Designing a minibinder against a Pseudomonas response regulator

A glycine marks the site studied here, set where a loop gives way to a helix and leaving room beside a phenylalanine, a leucine and two isoleucines. It belongs to a response regulator transcription factor from Pseudomonas, and the sequence used may be one domain of that protein. All structures are computed, and each effect on binding comes from calculation rather than experiment.

Target: MPIPTPLIAVVDDDDALLASIDSLLRSVGYEAQLFACAEDFLASENVDRTDCLMTDIHMMPGISGLELQNELANRGYKFPVIFMTAHAEVSVRNQAIDRGAIGFLVKPFNGQAILDCVEDALTRSNKNTGGNA

Starting minibinder, 73 residues: MTPRERRREVLARNARRELAELKRRNPELGRRFEAKMFREDAGRDPAFAFAEFYWLVLQVRARGKSLEDIDLD

Computed backbone of the complex, before any changes:
Amino acid sequence: MPIPTPLIAVVDDDDALLASIDSLLRSVGYEAQLFACAEDFLASENVDRTDCLMTDIHMMPGISGLELQNELANRGYKFPVIFMTAHAEVSVRNQAIDRGAIGFLVKPFNGQAILDCVEDALTRSNKNTGGNA
Amino acid sequence: MTPRERRREVLARNARRELAELKRRNPELGRRFEAKMFREDAGRDPAFAFAEFYWLVLQVRARGKSLEDIDLD
């Protein structure tokens, strides 16, 4: 079987940041789908095919990235979630980790941090699922 | 070559292309960007500097700007 190109969903209300991340991910061989809010992602046809989600924690209007993660878990999805935030407080990071977040990126982040975090998330997800199904 | 090594190579190649193009259209600005990224950052890995330059380019373009709009001082 060919190895499918990983599909990264990115949710953030900053459209310039979304475009920047899209270009970066595509430049190194990932595919990306961009959403301005959590509700648009949840309504999309691509949730089932998502290999990794990057989401802002604080989005207005709409539900938070933490609420998005909880909703995805309630629907039975298991793909890794990486949070993006301007807030570096330990309590926020610990809350995200306690809810099962694989990664945590503090804005402003560098391009290498994004790629390392995505690669790490995809690697850990494959190990946790017990290989290719 | 590992997938991680391939990604680093792609980023560096893209960064070098962008820097070379900047140097062609604006030689002084190109030299200033290169000097800022590589000279004063003791111990900085060159691959990291290239990746950060490319990330800057992507962010500037996403906002409809160009490297000429950046205040290096």

The binder meets the target with two helices. From helix 3, Trp55 lies against that glycine, Gly111, with Phe48 and Leu58 on either side. From helix 1, Leu11 covers the target's Leu24, Val28 and Leu115, while Arg4 and Arg7 form salt bridges to its Asp116 and Glu119. Each candidate is made from, and compared with, the best design so far. Substitutions always refer to the binder.

F48Y/W55F is predicted to impair binding. Tyr48 keeps the contacts of Phe48 with the target's Asn110 and Gln112. Trp55 packs against target residues Ser20, Ile21, Leu24, Phe109, Asn110, Gly111 and Ile114, and hydrogen-bonds to the Phe109 backbone. Phenylalanine retains most of this packing but loses Asn110 and, lacking the indole NH, the hydrogen bond. That is the likelier cause, although the substitutions are not separated.

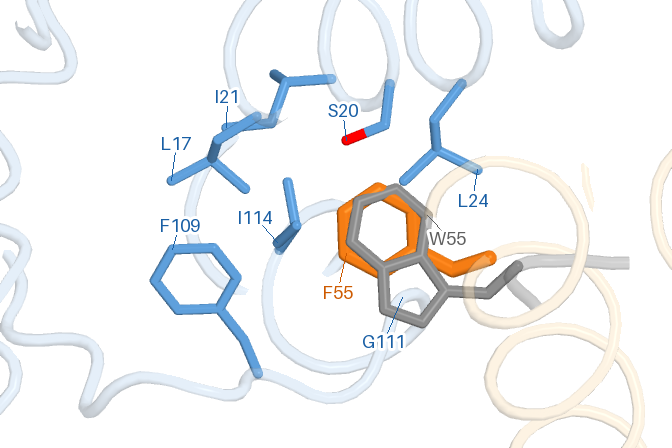
W55F, with the old side chain in gray, the new one in orange and target residues, including Leu24, Phe109 and Gly111, in blue. Each close-up shows one of several predicted models, with close polar atoms joined by dashes; the text goes by what most predictions agree on, which may be fewer bonds.

R8L/W55V is far less likely to bind, by the model, and has no reliable pose. Arg8 only grazes the target's Gln112, so suspicion falls on valine, which is probably too short to fill the space left by Trp55.

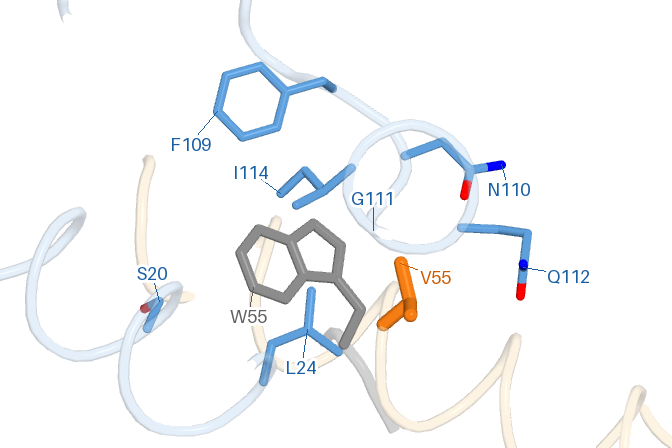
W55V beside the target's Leu24, Phe109 and Gly111.

L11I/W55A comes out far behind in the prediction, again without a trustworthy pose. Alanine removes the whole indole ring, while isoleucine reshapes the side chain covering the target's Leu24, Val28 and Leu115. Both may contribute.

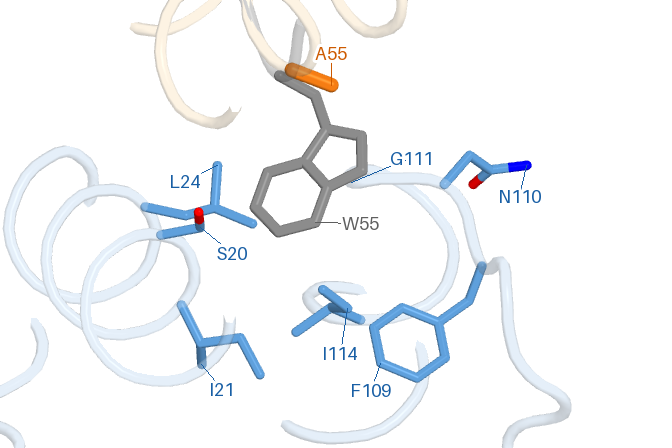
W55A laid onto the earlier design's pose, near the target's Ile21, Phe109 and Ile114.

V10A is predicted to be tolerated, with no clear gain. Valine and alanine both merely brush the target's Ser27, suggesting that this peripheral position contributes little. The starting design remains the best so far.

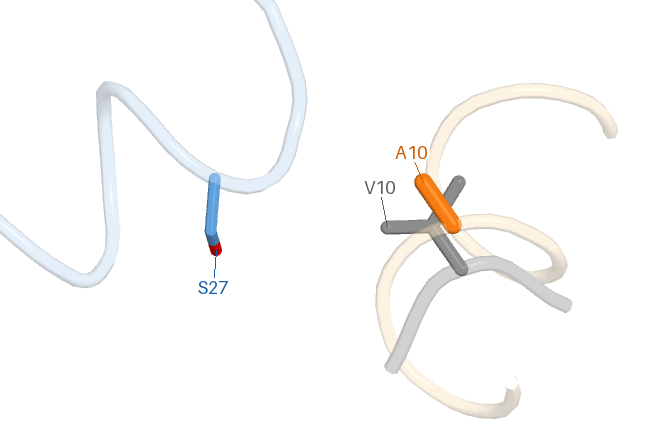
V10A next to the target's Ser27.

L11F is predicted to destabilize the complex. Phenylalanine still reaches the target's Leu24 and Leu115 but loses Val28. Both side chains are hydrophobic, so the flat, bulkier ring presumably fits this aliphatic patch less well.

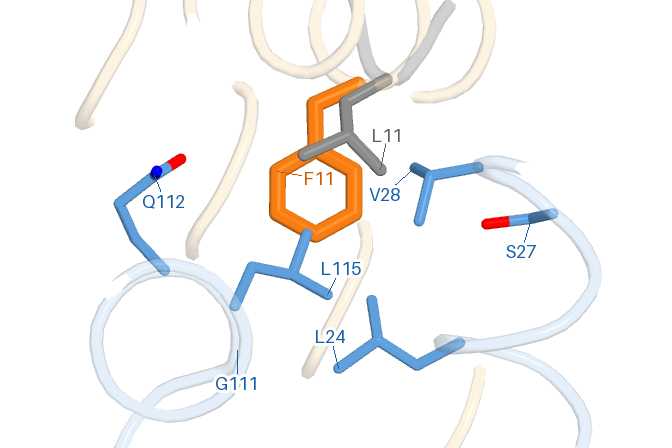
L11F among the target's Leu24, Val28 and Leu115.

L58S is predicted to be severely damaging, and the model cannot place the binder with confidence. Leu58 rests on the target's Ser23 and Leu24, one helical turn from Trp55. A small polar serine probably leaves that surface uncovered.

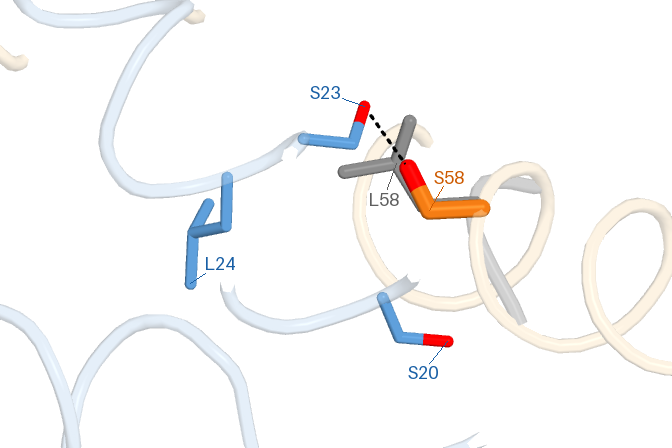
L58S facing the target's Ser20, Ser23 and Leu24.

A62G/K65L is predicted to improve binding and becomes the best design so far. Ala62 packs against the target's Ala16 and Ser20, whereas Gly62 only skims Ala16 and Ala19. Loop position 65 makes no lasting contact as either residue. Elsewhere, the binder's Arg8 and Glu52 gain hydrogen bonds to the target's Gln112, while Arg7 loses its packing on Tyr30, Leu11 its contact with Leu115, and Arg63 its salt bridge to Asp14. The binder may settle differently, but the local contacts do not explain the gain.

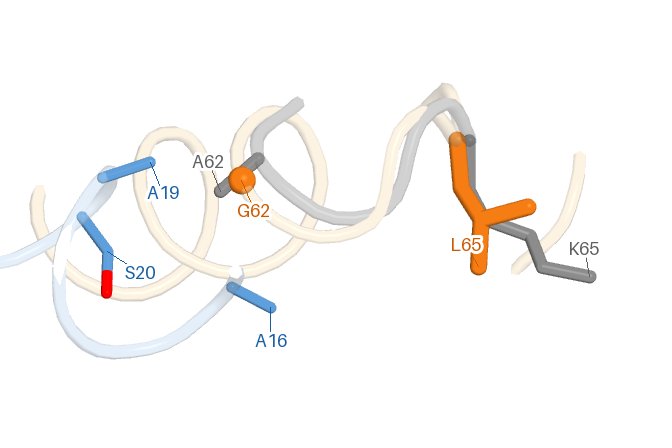
A62G/K65L, with the target's Ala16, Ala19 and Ser20.

F48L/W55L is predicted to impair binding severely and yields no dependable pose. Phe48 packs on the target's Gln112 and hydrogen-bonds to it through the backbone, while Trp55 holds its original contacts. Leucine keeps both positions hydrophobic, but at 55 it offers neither a broad ring nor a side-chain donor for the Phe109 backbone, which may explain the result.

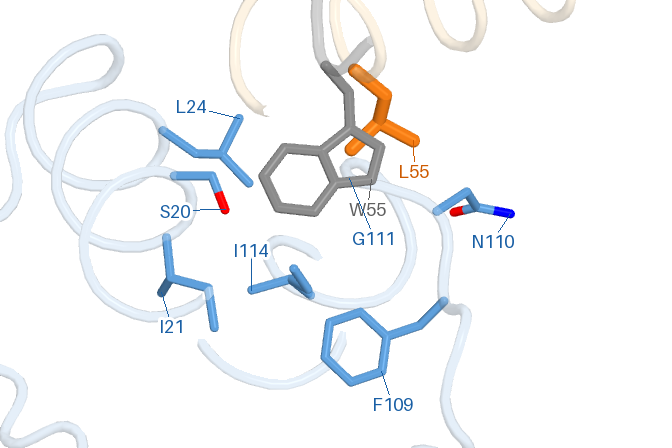
W55L laid onto the earlier design's pose, near the target's Leu24, Phe109 and Ile114.

R8T comes out ahead in the prediction and is carried forward. Threonine keeps the hydrogen bond that arginine makes to the target's Gln112, without the packing. The neighbouring Arg7 gains contact with the target's Leu115 and a salt bridge to Asp116, although the binder's Phe48 and Glu52 lose their hydrogen bonds to Gln112. A shorter polar side chain may leave Arg7 room to engage.

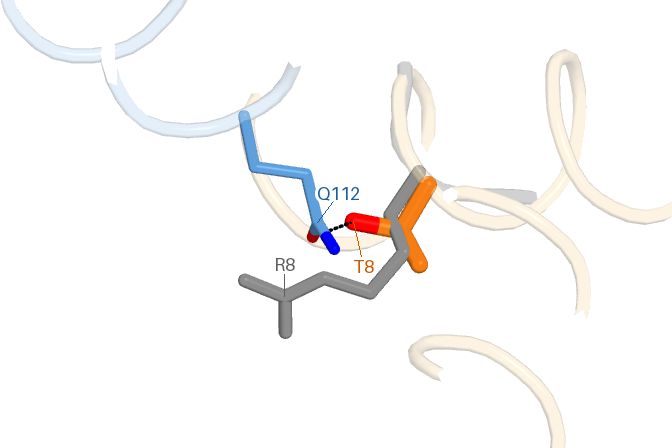
R8T beside the target's Gln112.

F48E/I70V is more likely to bind, by the model, and is now the best design so far. Glu48 exchanges the packing of Phe48 on the target's Gln112 for a hydrogen bond, a natural pairing of carboxylate and amide. The binder's Arg7 also gains a hydrogen bond to Gln112, and the Leu58 backbone one to the target's Ser20, while Leu11 loses contact with Leu24. Position 70 has no steady target contact before or after, so Glu48 is the more plausible cause, though it is not tested alone.

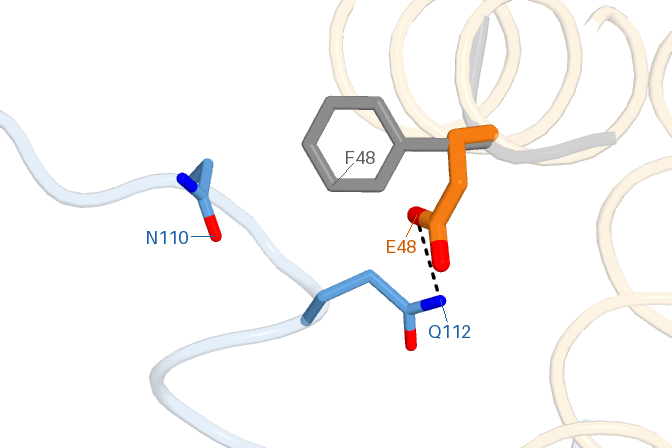
F48E near the target's Asn110 and Gln112.

R4K/L58M comes out behind in the prediction. Lysine preserves the salt bridge to the target's Asp116 but not the packing that Arg4 adds. Methionine reproduces the contacts of Leu58 with the target's Ser20, Ser23 and Leu24. The cost could lie in that lost packing or in methionine's greater flexibility.

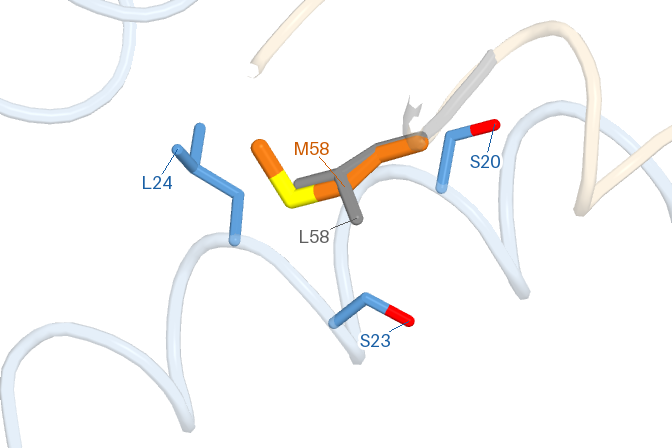
L58M against the target's Ser20, Ser23 and Leu24.

Y54R/L58M is predicted to destabilize the complex markedly. Tyr54 lightly touches the target's Ser27, whereas arginine finds no stable partner. Met58 packs on the target's Ser20, Ser23 and Leu24, but the backbone hydrogen bond to Ser20 disappears. The drop exceeds that of the previous candidate, which shares L58M, hinting that Tyr54 matters more than its faint contact suggests.

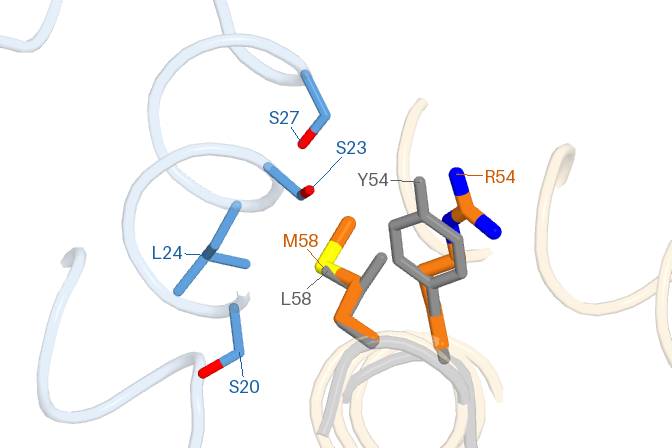
Y54R/L58M with the target's Ser20, Ser23, Leu24 and Ser27.

R7W/L58K is much less likely to bind, by the model, and its pose is uncertain. Arg7 packs on the target's Val28 and Leu115, hydrogen-bonds to Gln112 and pairs with Asp116. Tryptophan cannot form that salt bridge, and lysine would bring a charge to the hydrophobic contact between Leu58 and the target's Leu24. Either change could be responsible.

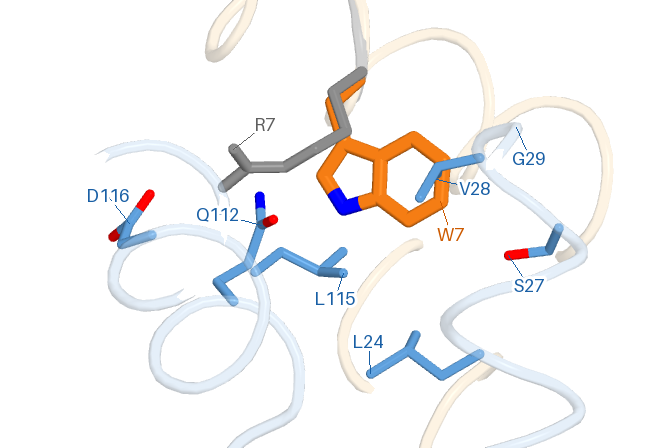
R7W laid onto the earlier design's pose, near the target's Val28, Gln112, Leu115 and Asp116.

Y54H/G62N is predicted to be strongly damaging. His54 grazes the target's Leu24 as well as Ser27, and Asn62 replaces glycine's faint contacts with packing on the target's Ala19 and a hydrogen bond to Ser20. The binder's Arg63 even recovers its salt bridge to Asp14. These contacts do not account for the drop, which may reflect crowding at 62 or the loss of Tyr54.

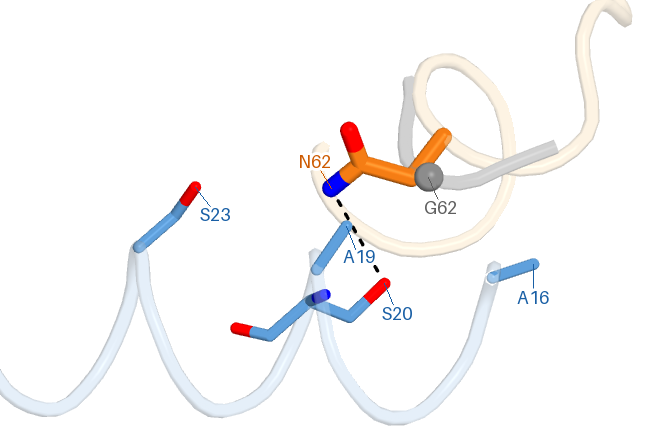
G62N beside the target's Ala16, Ala19, Ser20 and Ser23.

L11Y/W55E falls far behind in the prediction, with no credible pose. Tyrosine puts a large ring where Leu11 meets the target's Val28, and glutamate puts a charge in the largely hydrophobic seat of Trp55. Both are plausible liabilities, given the earlier changes at these positions.

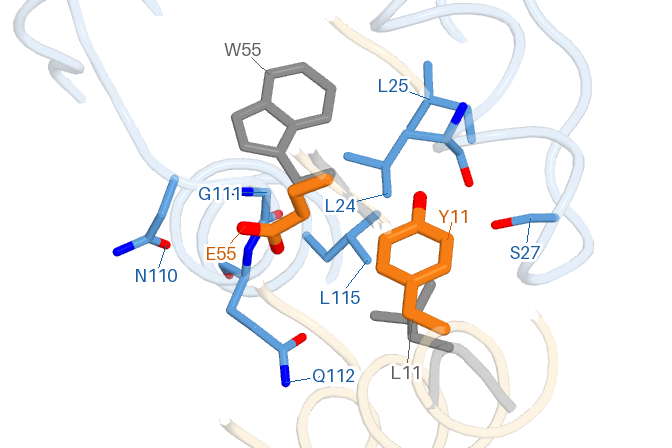
L11Y/W55E laid onto the earlier design's pose, near the target's Leu24, Asn110, Gly111 and Leu115.

G62A leaves predicted binding essentially unchanged and is not retained. Alanine turns glycine's light contacts with the target's Ala16, Ala19 and Ser20 into packing, while the Leu58 backbone loses its hydrogen bond to Ser20. Either small residue appears to fit, so the earlier gain from A62G/K65L cannot simply be credited to glycine.

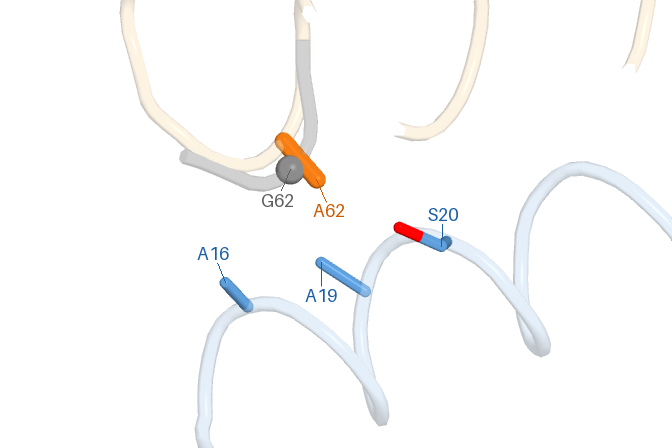
G62A facing the target's Ala16, Ala19 and Ser20.

The best design overall carries R8T/F48E/A62G/K65L/I70V. It is far more likely to bind than the starting design, by the model, and its interface is predicted with confidence.

Final sequence: MTPRERRTEVLARNARRELAELKRRNPELGRRFEAKMFREDAGRDPAEAFAEFYWLVLQVRGRGLSLEDVDLD

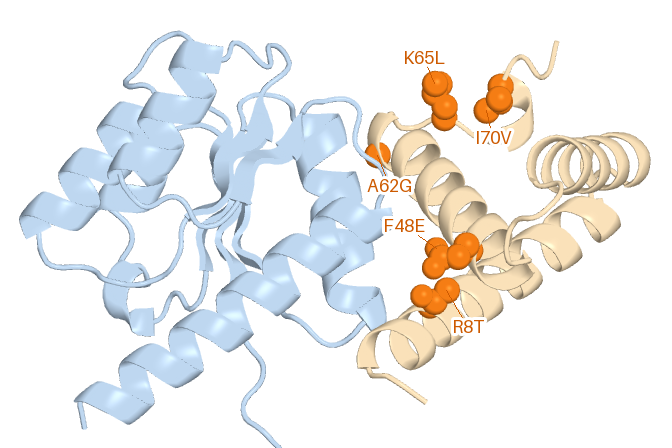
The final complex, with the target in pale blue, the binder in pale orange and side chains that differ from the start as orange spheres.

For this target, the predictions favor a tryptophan at binder position 55, packed among the target's Ile21, Leu24, Gly111 and Ile114 and hydrogen-bonded to the Phe109 backbone. Every candidate replacing it fares worse, although each carries a second substitution. They also favor leucines at 58 and 11, covering the target's Leu24 and Val28 respectively. Around the target's Gln112 and Asp116, the preferred partners are polar: threonine at 8 and, with less direct evidence, glutamate at 48 and arginines at 4 and 7. Position 62 accepts glycine or alanine, and Tyr54 seems worth keeping. The predictions argue against smaller or charged residues at 55, polar residues at 58 and aromatic rings at 11.